# A nanobody against an AraC family regulator

A proline set within a helix marked this site on an AraC family transcriptional regulator from Pseudomonadota. Hydrophobic residues and several glutamates shared the surface with it.

Target sequence, possibly a single domain: MSPLLRELIRAFGALPAEYDEQGPGGRLAAVLLDQVAAAPTLGLMLPLPQEPRLRQICEALEAEPDSREGLAAWSARLGCTERTLARLFRQHTGLNFRLWRQRLRLISALPLLEAGERVTDVAIACGYDSVSAFIASFREHFGATPGEFAGERGMGE

Starting nanobody (VHH): QVQLVESGGGLVQAGGSLKVSCAASGRLFFLYHMAWFRQAPGKEREFVSGILWSGKTYYADSVKGRFTISRDNTKNTVSLQMDSLKPEDTAVYYCAAGPGSFRSLRDPGKQIYWGQGTQVTVSS

Predicted structure:
Amino acid sequence: MSPLLRELIRAFGALPAEYDEQGPGGRLAAVLLDQVAAAPTLGLMLPLPQEPRLRQICEALEAEPDSREGLAAWSARLGCTERTLARLFRQHTGLNFRLWRQRLRLISALPLLEAGERVTDVAIACGYDSVSAFIASFREHFGATPGEFAGERGMGE
Amino acid sequence: QVQLVESGGGLVQAGGSLKVSCAASGRLFFLYHMAWFRQAPGKEREFVSGILWSGKTYYADSVKGRFTISRDNTKNTVSLQMDSLKPEDTAVYYCAAGPGSFRSLRDPGKQIYWGQGTQVTVSS
């Protein structure tokens, strides 16, 4: 995720439901809309590979973020070595597979949290074994805890 | 919290085309997976089509090749273009939003938000 988009998402989540369109909130909204309109939204948040085999893996993980299938299972299905997939993944995304999957899982939590699901349930749905690990990773990546993201509309924290 | 409002339903002749649209409210619409379900009188609600936040699309076998789902994140809309319509396509069409796993996409019990539905009637 670009640093700019990360900060825009965090700041936009903190705005009240009604904000002054001529003020700082309105300028933030305009910048966010420009970022969304200018590029595929997922590509702004997570590097998406163009290599066909990697795309197949990434699309499957998007469909099932809690999947535990590793590169070994994918290498058998795609007819190449696990080492080859790992190298291509880093080459085309700049991330190893584990980190890429972790980031995808964190991004996938955002709609669940916005919908008001409990943080513990969201962590499980996103493939985390530990709520503490989910909270720590989420805070590290987004600059706020899941609770702060989900509850900041009129609830003090 | 997301509100979903369908539009564009109506009466159409068999073999004709119709486009239904779903307007979504919410600041993070682009992160939701969107789906269309339909329910004919006396039948259970069934999956029609879905689109992940990346743009990857899925279709029920009964509509594959005839229906096209799309989304516009700048207008917060999802649309279903329905071509080569058959009387069997007559139903109330519902827009739904969910957290985005492929298996949750097809399951009506796993959707988070629903629209009120729009009637599509295909006459013979």

Structures and outcomes alike were computed, with each effect drawn from a comparison of predicted interfaces and none from measurement. Numbering runs sequentially along each chain, without an antibody scheme, and mutations always refer to the binder. The starting nanobody, which the model could not place reliably on the target, served as the current lead at the outset.

## The aromatic residues of the loops and their neighbors

The candidate bearing Y32F in CDR1 and Y58F in CDR2 was predicted to underperform the current lead. Both mutations removed a hydroxyl and kept the ring. Neither design settled into a dependable position, so the decline could not be traced to a contact.

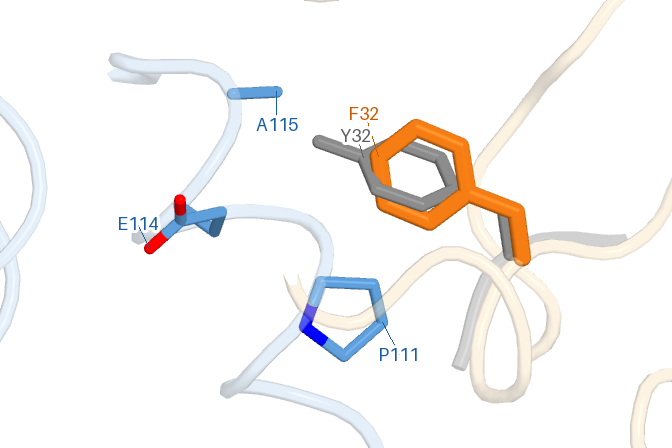
Y32F near target P111, E114 and A115, with the old side chain in gray, the new one in orange and target residues in blue, as in all close-ups. In every panel, a dashed line is a polar contact in that particular model; the discussion ignores those that don't recur across predictions.

With L52P and S54V in CDR2 and P99I in CDR3, predicted binding was weaker than for the current lead. Adding one proline and removing another may have reshaped both loops, while valine lacked serine's hydroxyl. The placement stayed uncertain, leaving these explanations untested.

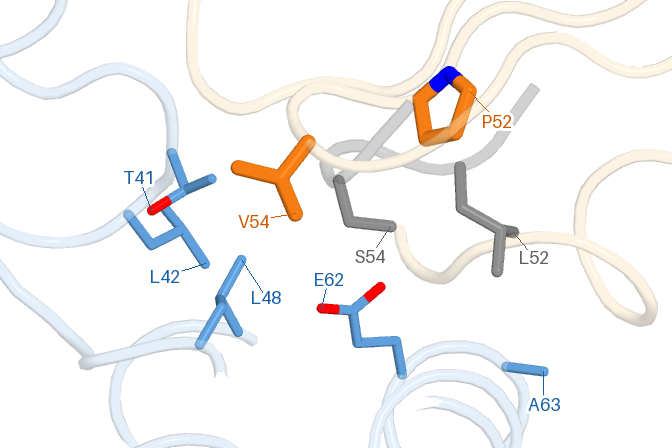
S54V and L52P near target L42, L48, E62 and A63.

Given Y32S in CDR1 and G100D in CDR3, the binder's hold was expected to loosen. A large ring became a small polar group, and a flexible glycine became a charged residue. No trustworthy interface emerged to show which mattered.

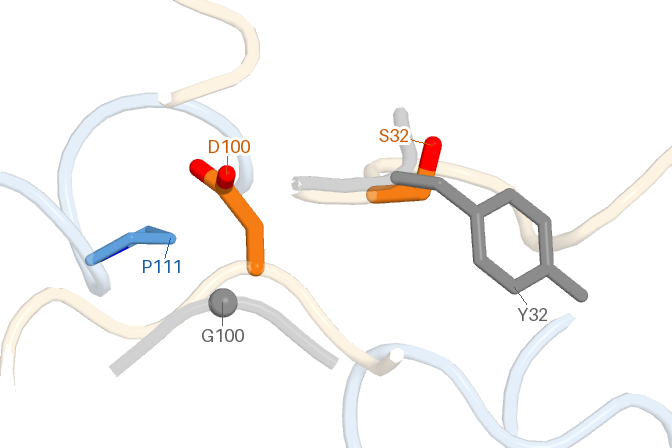
Y32S and G100D near target P111, with the old binder laid onto the new pose.

The combination of R27W and Y32V in CDR1 with G100I in CDR3 had an unfavorable predicted effect on binding. All three new side chains were hydrophobic, but this did not give the nanobody a defined place on the target.

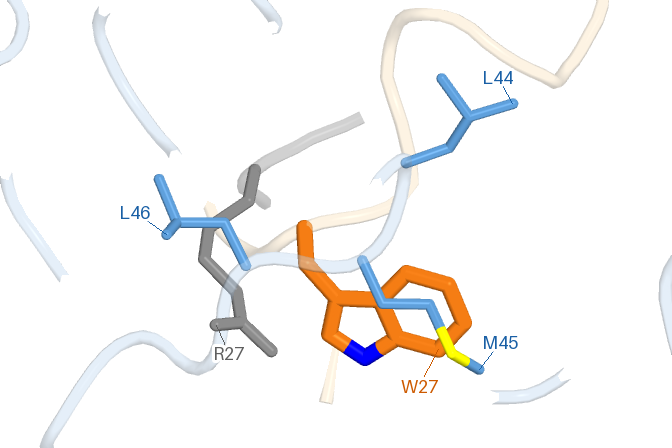
R27W near target L44, M45 and L46, with the old binder laid onto the new pose.

The binder carrying Y32R, W53R and Y113F, one mutation in each CDR, fell short of the current lead in the prediction. Arginines can pair with glutamates, but here they came at the price of two aromatic rings, and the docking remained unresolved.

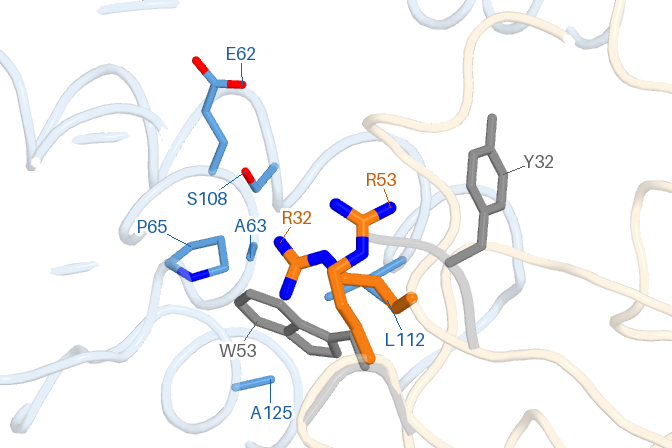
W53R and Y32R near target E62, A63, P65 and L112, with the old binder laid onto the new pose.

## The loops and the target's glutamates

With H33N alone in CDR1, modelled binding was weaker than for the current lead. The smaller amide evidently served less well than the histidine ring, though no reliable contacts were available to say why.

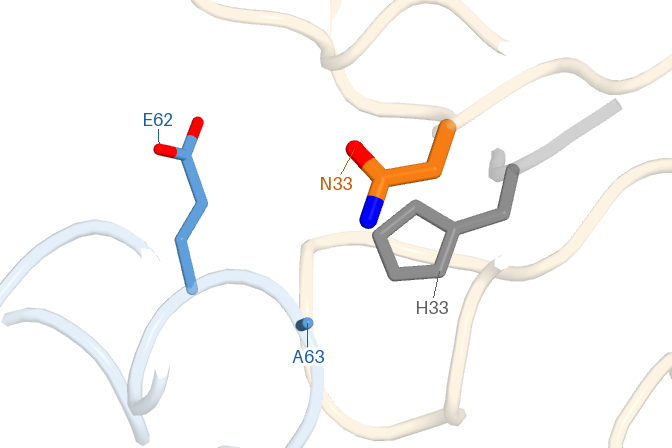
H33N near target E62 and A63.

Provided L28M in CDR1, K56L in CDR2 and F102A in CDR3 were present, the hold on the target was predicted to tighten. A credible interface appeared where there had been none. Binder M28 lay against the helical target residues F12 and F149, a natural setting for a flexible hydrophobic chain, and binder L56 rested on target E59.

Binder A102 sat against target A63, and their backbones shared a hydrogen bond. Removing the phenyl ring may have let the chains approach, although no mutation was tested separately. This candidate became the current lead, and all three mutations were carried forward.

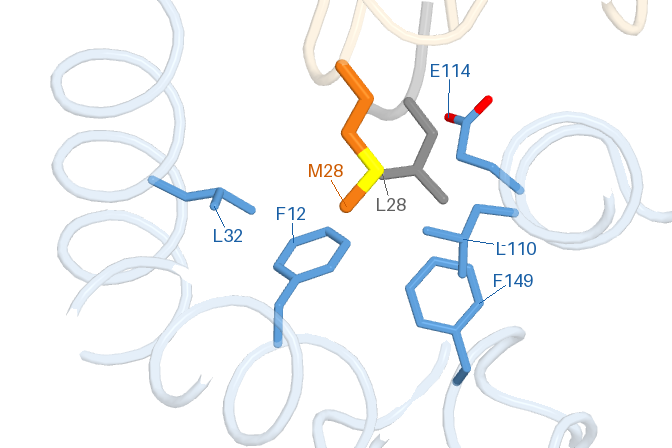
L28M near target F12, L110, E114 and F149.

The computed effect of Y113F, on its own in CDR3, was unfavorable for binding. Binder Y113 had formed a hydrogen bond with target E114. Phenylalanine could not supply that bond, and the placement became uncertain. As only the hydroxyl had changed, that group probably helped to seat this design.

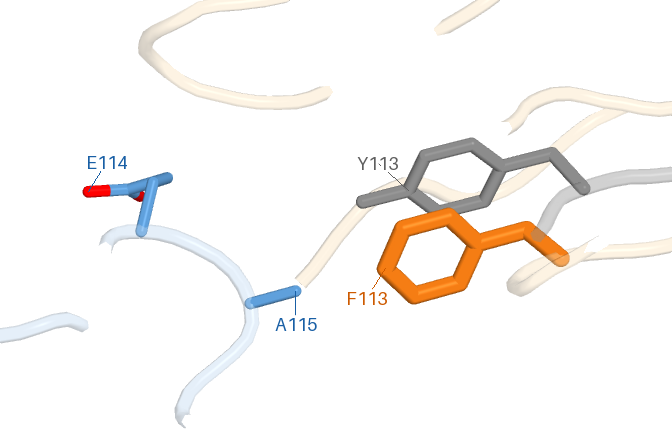
Y113F near target E114 and A115.

The candidate with G26D and Y32L, both in CDR1, was predicted to do worse than the current lead. Binder G26 had made no lasting contact, whereas Y32 had leaned on the helical proline, target P111, and hydrogen-bonded to target E114. Leucine offered neither a flat ring nor a hydroxyl, which may explain why the defined arrangement disappeared. The new aspartate could also have contributed.

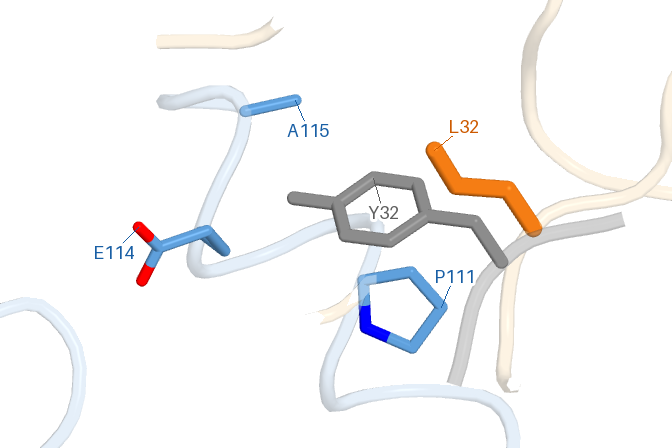
Y32L near target P111, E114 and A115.

With L56Y in CDR2, binding was computed to be weaker than for the current lead. The leucine had lain along target E59, but with tyrosine the model could no longer position the binder dependably. A glutamate has a short nonpolar stem as well as a charge, and a compact aliphatic chain may have fitted it better than a long, rigid ring.

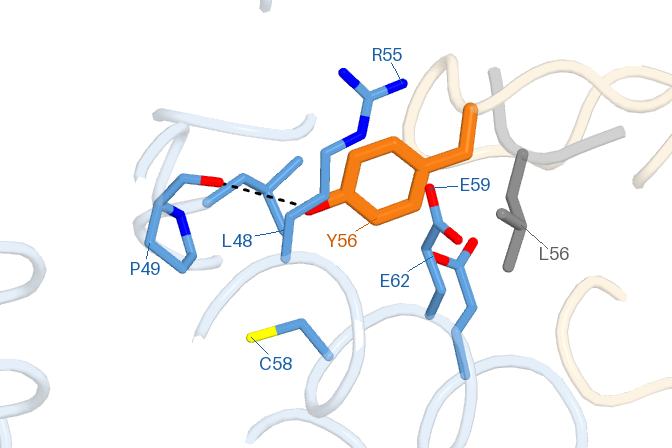
L56Y near target L48, R55, E59 and E62.

Given Y32K in CDR1, S54R in CDR2 and I112F in CDR3, the hold was expected to loosen greatly. In the current lead, binder Y32 engaged target P111 and E114, binder S54 hydrogen-bonded to target E62 through backbone and side chain, and binder I112 touched target A115. The candidate had no settled position. Positive charges near glutamates might look attractive, but long chains probably could not reproduce those close fits.

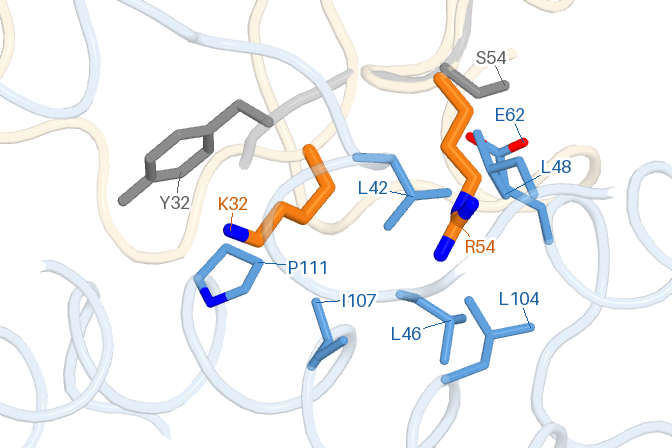
Y32K and S54R near target L46, E62, I107 and P111, with the variant laid onto the earlier design's pose.

For S54R in CDR2 together with R103D and I112V in CDR3, the predicted effect on binding was unfavorable. Besides altering the residues that met target E62 and A115, this candidate reversed the charge of binder R103, which had formed salt bridges with target E64 and D66. An aspartate would likely be repelled there. The model gave no reliable complex, and the three effects could not be separated.

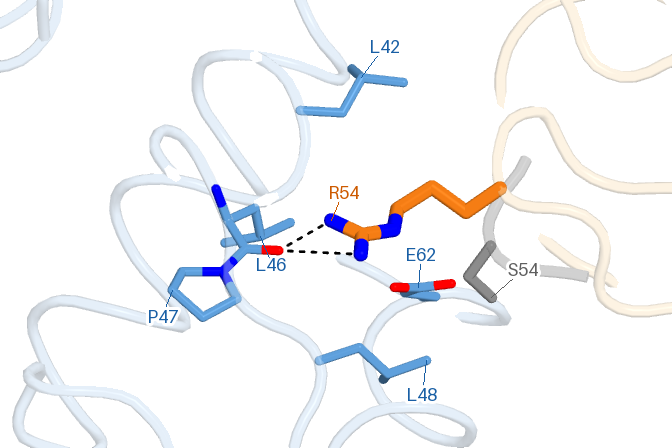
S54R near target L42, L46, L48 and E62.

The binder bearing only S54T in CDR2 was predicted to outperform the current lead by a wide margin. Threonine kept a side-chain hydrogen bond to target E62 and also nestled against that residue, although serine's backbone bond was no longer seen. Elsewhere, binder R27 gained contact with target L33, M28 with target L110, and W53 with target L46, while binder Q1 lost a backbone hydrogen bond to target E114.

The added methyl group seemed to improve the local fit and adjust how the whole binder sat. The earlier valine and arginine candidates had lacked this hydroxyl, though they carried other mutations too. S54T joined the current lead.

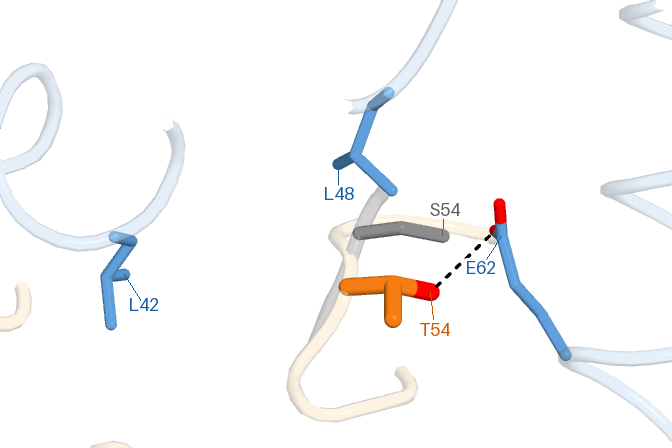
S54T near target L42, L48 and E62.

## The hydrophobic surface and its edges

With F30Y in CDR1 and W53Y in CDR2, predicted binding was far weaker than for the current lead. Binder F30 had fitted against target L8, A37 and M45, and binder W53 against target L46 and I107. The candidate lost its defined placement. These nonpolar surroundings may have penalized a hydroxyl at position 30, a smaller ring at position 53, or both.

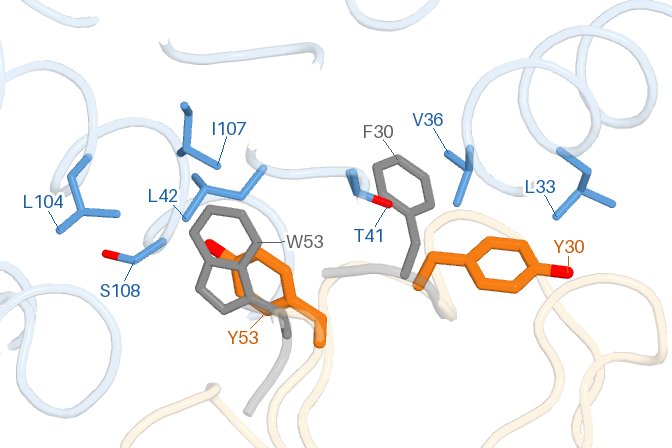
W53Y and F30Y near target L33, V36, L42 and I107.

Once R27Y in CDR1, W53T in CDR2 and I112M in CDR3 were introduced, the modelled hold loosened sharply. Binder R27 had lain against target L15 and L33, W53 against target L46 and I107, and I112 against target A115. No dependable interface remained. Threonine could cover little of the surface that tryptophan had, a plausible cause, but position 53 was never changed alone.

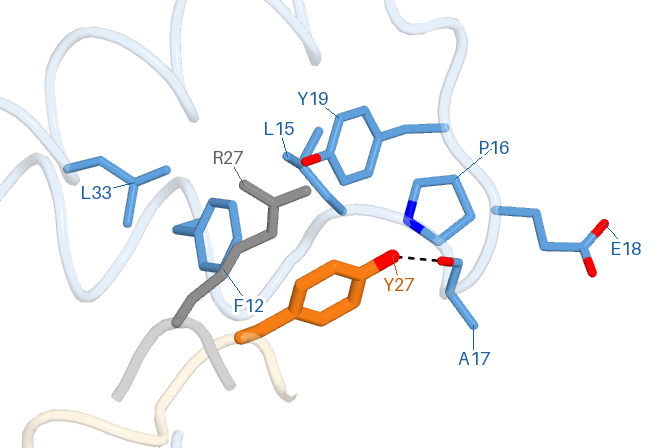
R27Y near target F12, L15, Y19 and L33.

The pair L52F in CDR2 and S101Q in CDR3 had a strongly unfavorable computed effect on binding. Binder F52 kept leucine's contact with target E62 and also reached A63. Binder Q101 gave up serine's hydrogen bond and close contact with target E64, instead touching target P65 and bonding to the backbone of target A125.

Binder R27 left target L33 for a salt bridge with target E114 and a hydrogen bond to the backbone of target F12, and binder T54 met target L48. Meanwhile, binder F30 lost target M45 and binder P99 lost target P111. The larger side chains apparently shifted the binder, and the new contacts did not make up for the old.

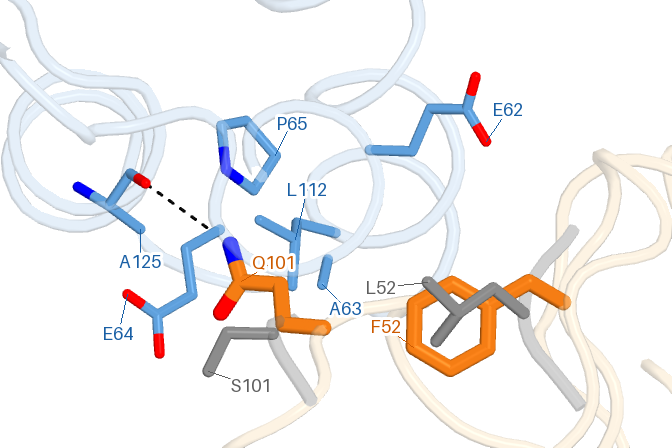
S101Q and L52F near target E62, A63, E64, P65 and A125.

The candidate bearing M28L in CDR1 and G100P in CDR3 surpassed the current lead in the prediction. Position 28 returned to its original leucine, staying against target E114 and F149 but losing L110. Binder G100 had only grazed target P65, whereas P100 sat against target S108 and L112. Binder Y113 gained contact with target A115, while P99 lost target P111 and L112, and S101 no longer lay closely against target E64.

Proline may have stiffened CDR3 while adding nonpolar surface, something the aspartate and isoleucine tried earlier could not both do. Neither mutation was isolated, and both were kept.

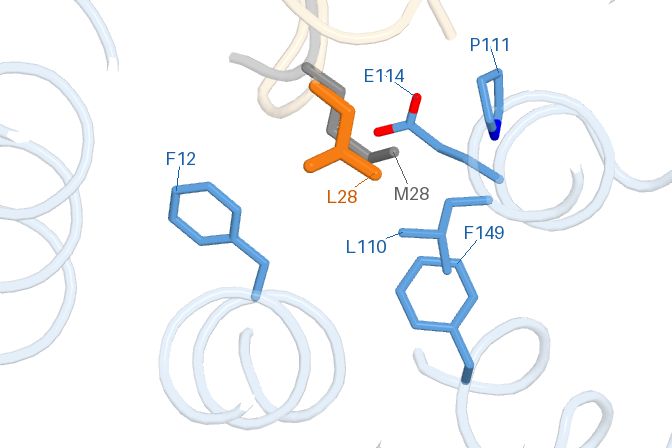
M28L near target F12, L110, E114 and F149.

## The whole interface

That candidate was the best overall, with a confidently modelled interface and far better predicted binding than the start. It differed from the starting nanobody by S54T, K56L, G100P and F102A.

Final sequence: QVQLVESGGGLVQAGGSLKVSCAASGRLFFLYHMAWFRQAPGKEREFVSGILWTGLTYYADSVKGRFTISRDNTKNTVSLQMDSLKPEDTAVYYCAAGPPSARSLRDPGKQIYWGQGTQVTVSS

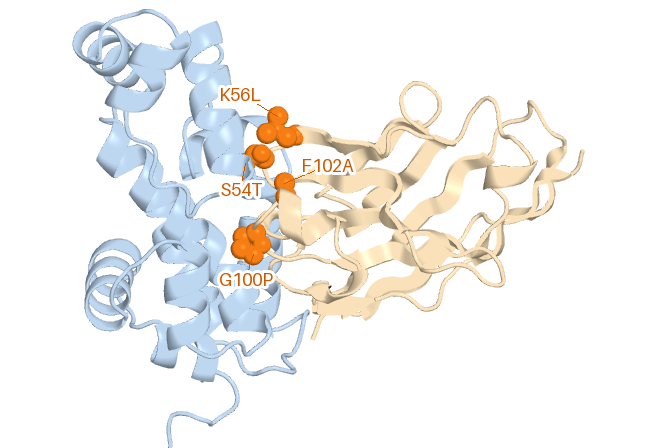
The final complex, with the target in pale blue, the binder in pale orange and side chains that differ from the start as orange spheres.

The predictions favored hydrophobic side chains over the target's nonpolar surface: binder L28 on target F149, F30 on V36 and M45, L31 on L110 and P111, and W53 on M45, L46 and I107. Binder R27 also rested on target F12. Binder Y32 supplied a ring for target P111 and hydrogen bonds to that residue's backbone and to E114. Tyrosine was also preferred to phenylalanine at binder position 113, though its final contact was with target A115.

Along target E59 to E64, the predictions favored compact residues: leucines at binder positions 52 and 56, small hydroxyl-bearing side chains at 54 and 101, and alanine at 102 for a close backbone approach. Threonine at 54 was the clearest single gain. Binder R103 lay against target E64, and P100 covered target S108 and L112.

The modelled outcomes argued against replacing binder F30, Y32 or W53, enlarging positions 52, 56 or 101, placing arginine at 54, or putting an acid at 103. Most of these cautions came from combined mutations, so they were less certain than the preferences for T54, L56 and Y113.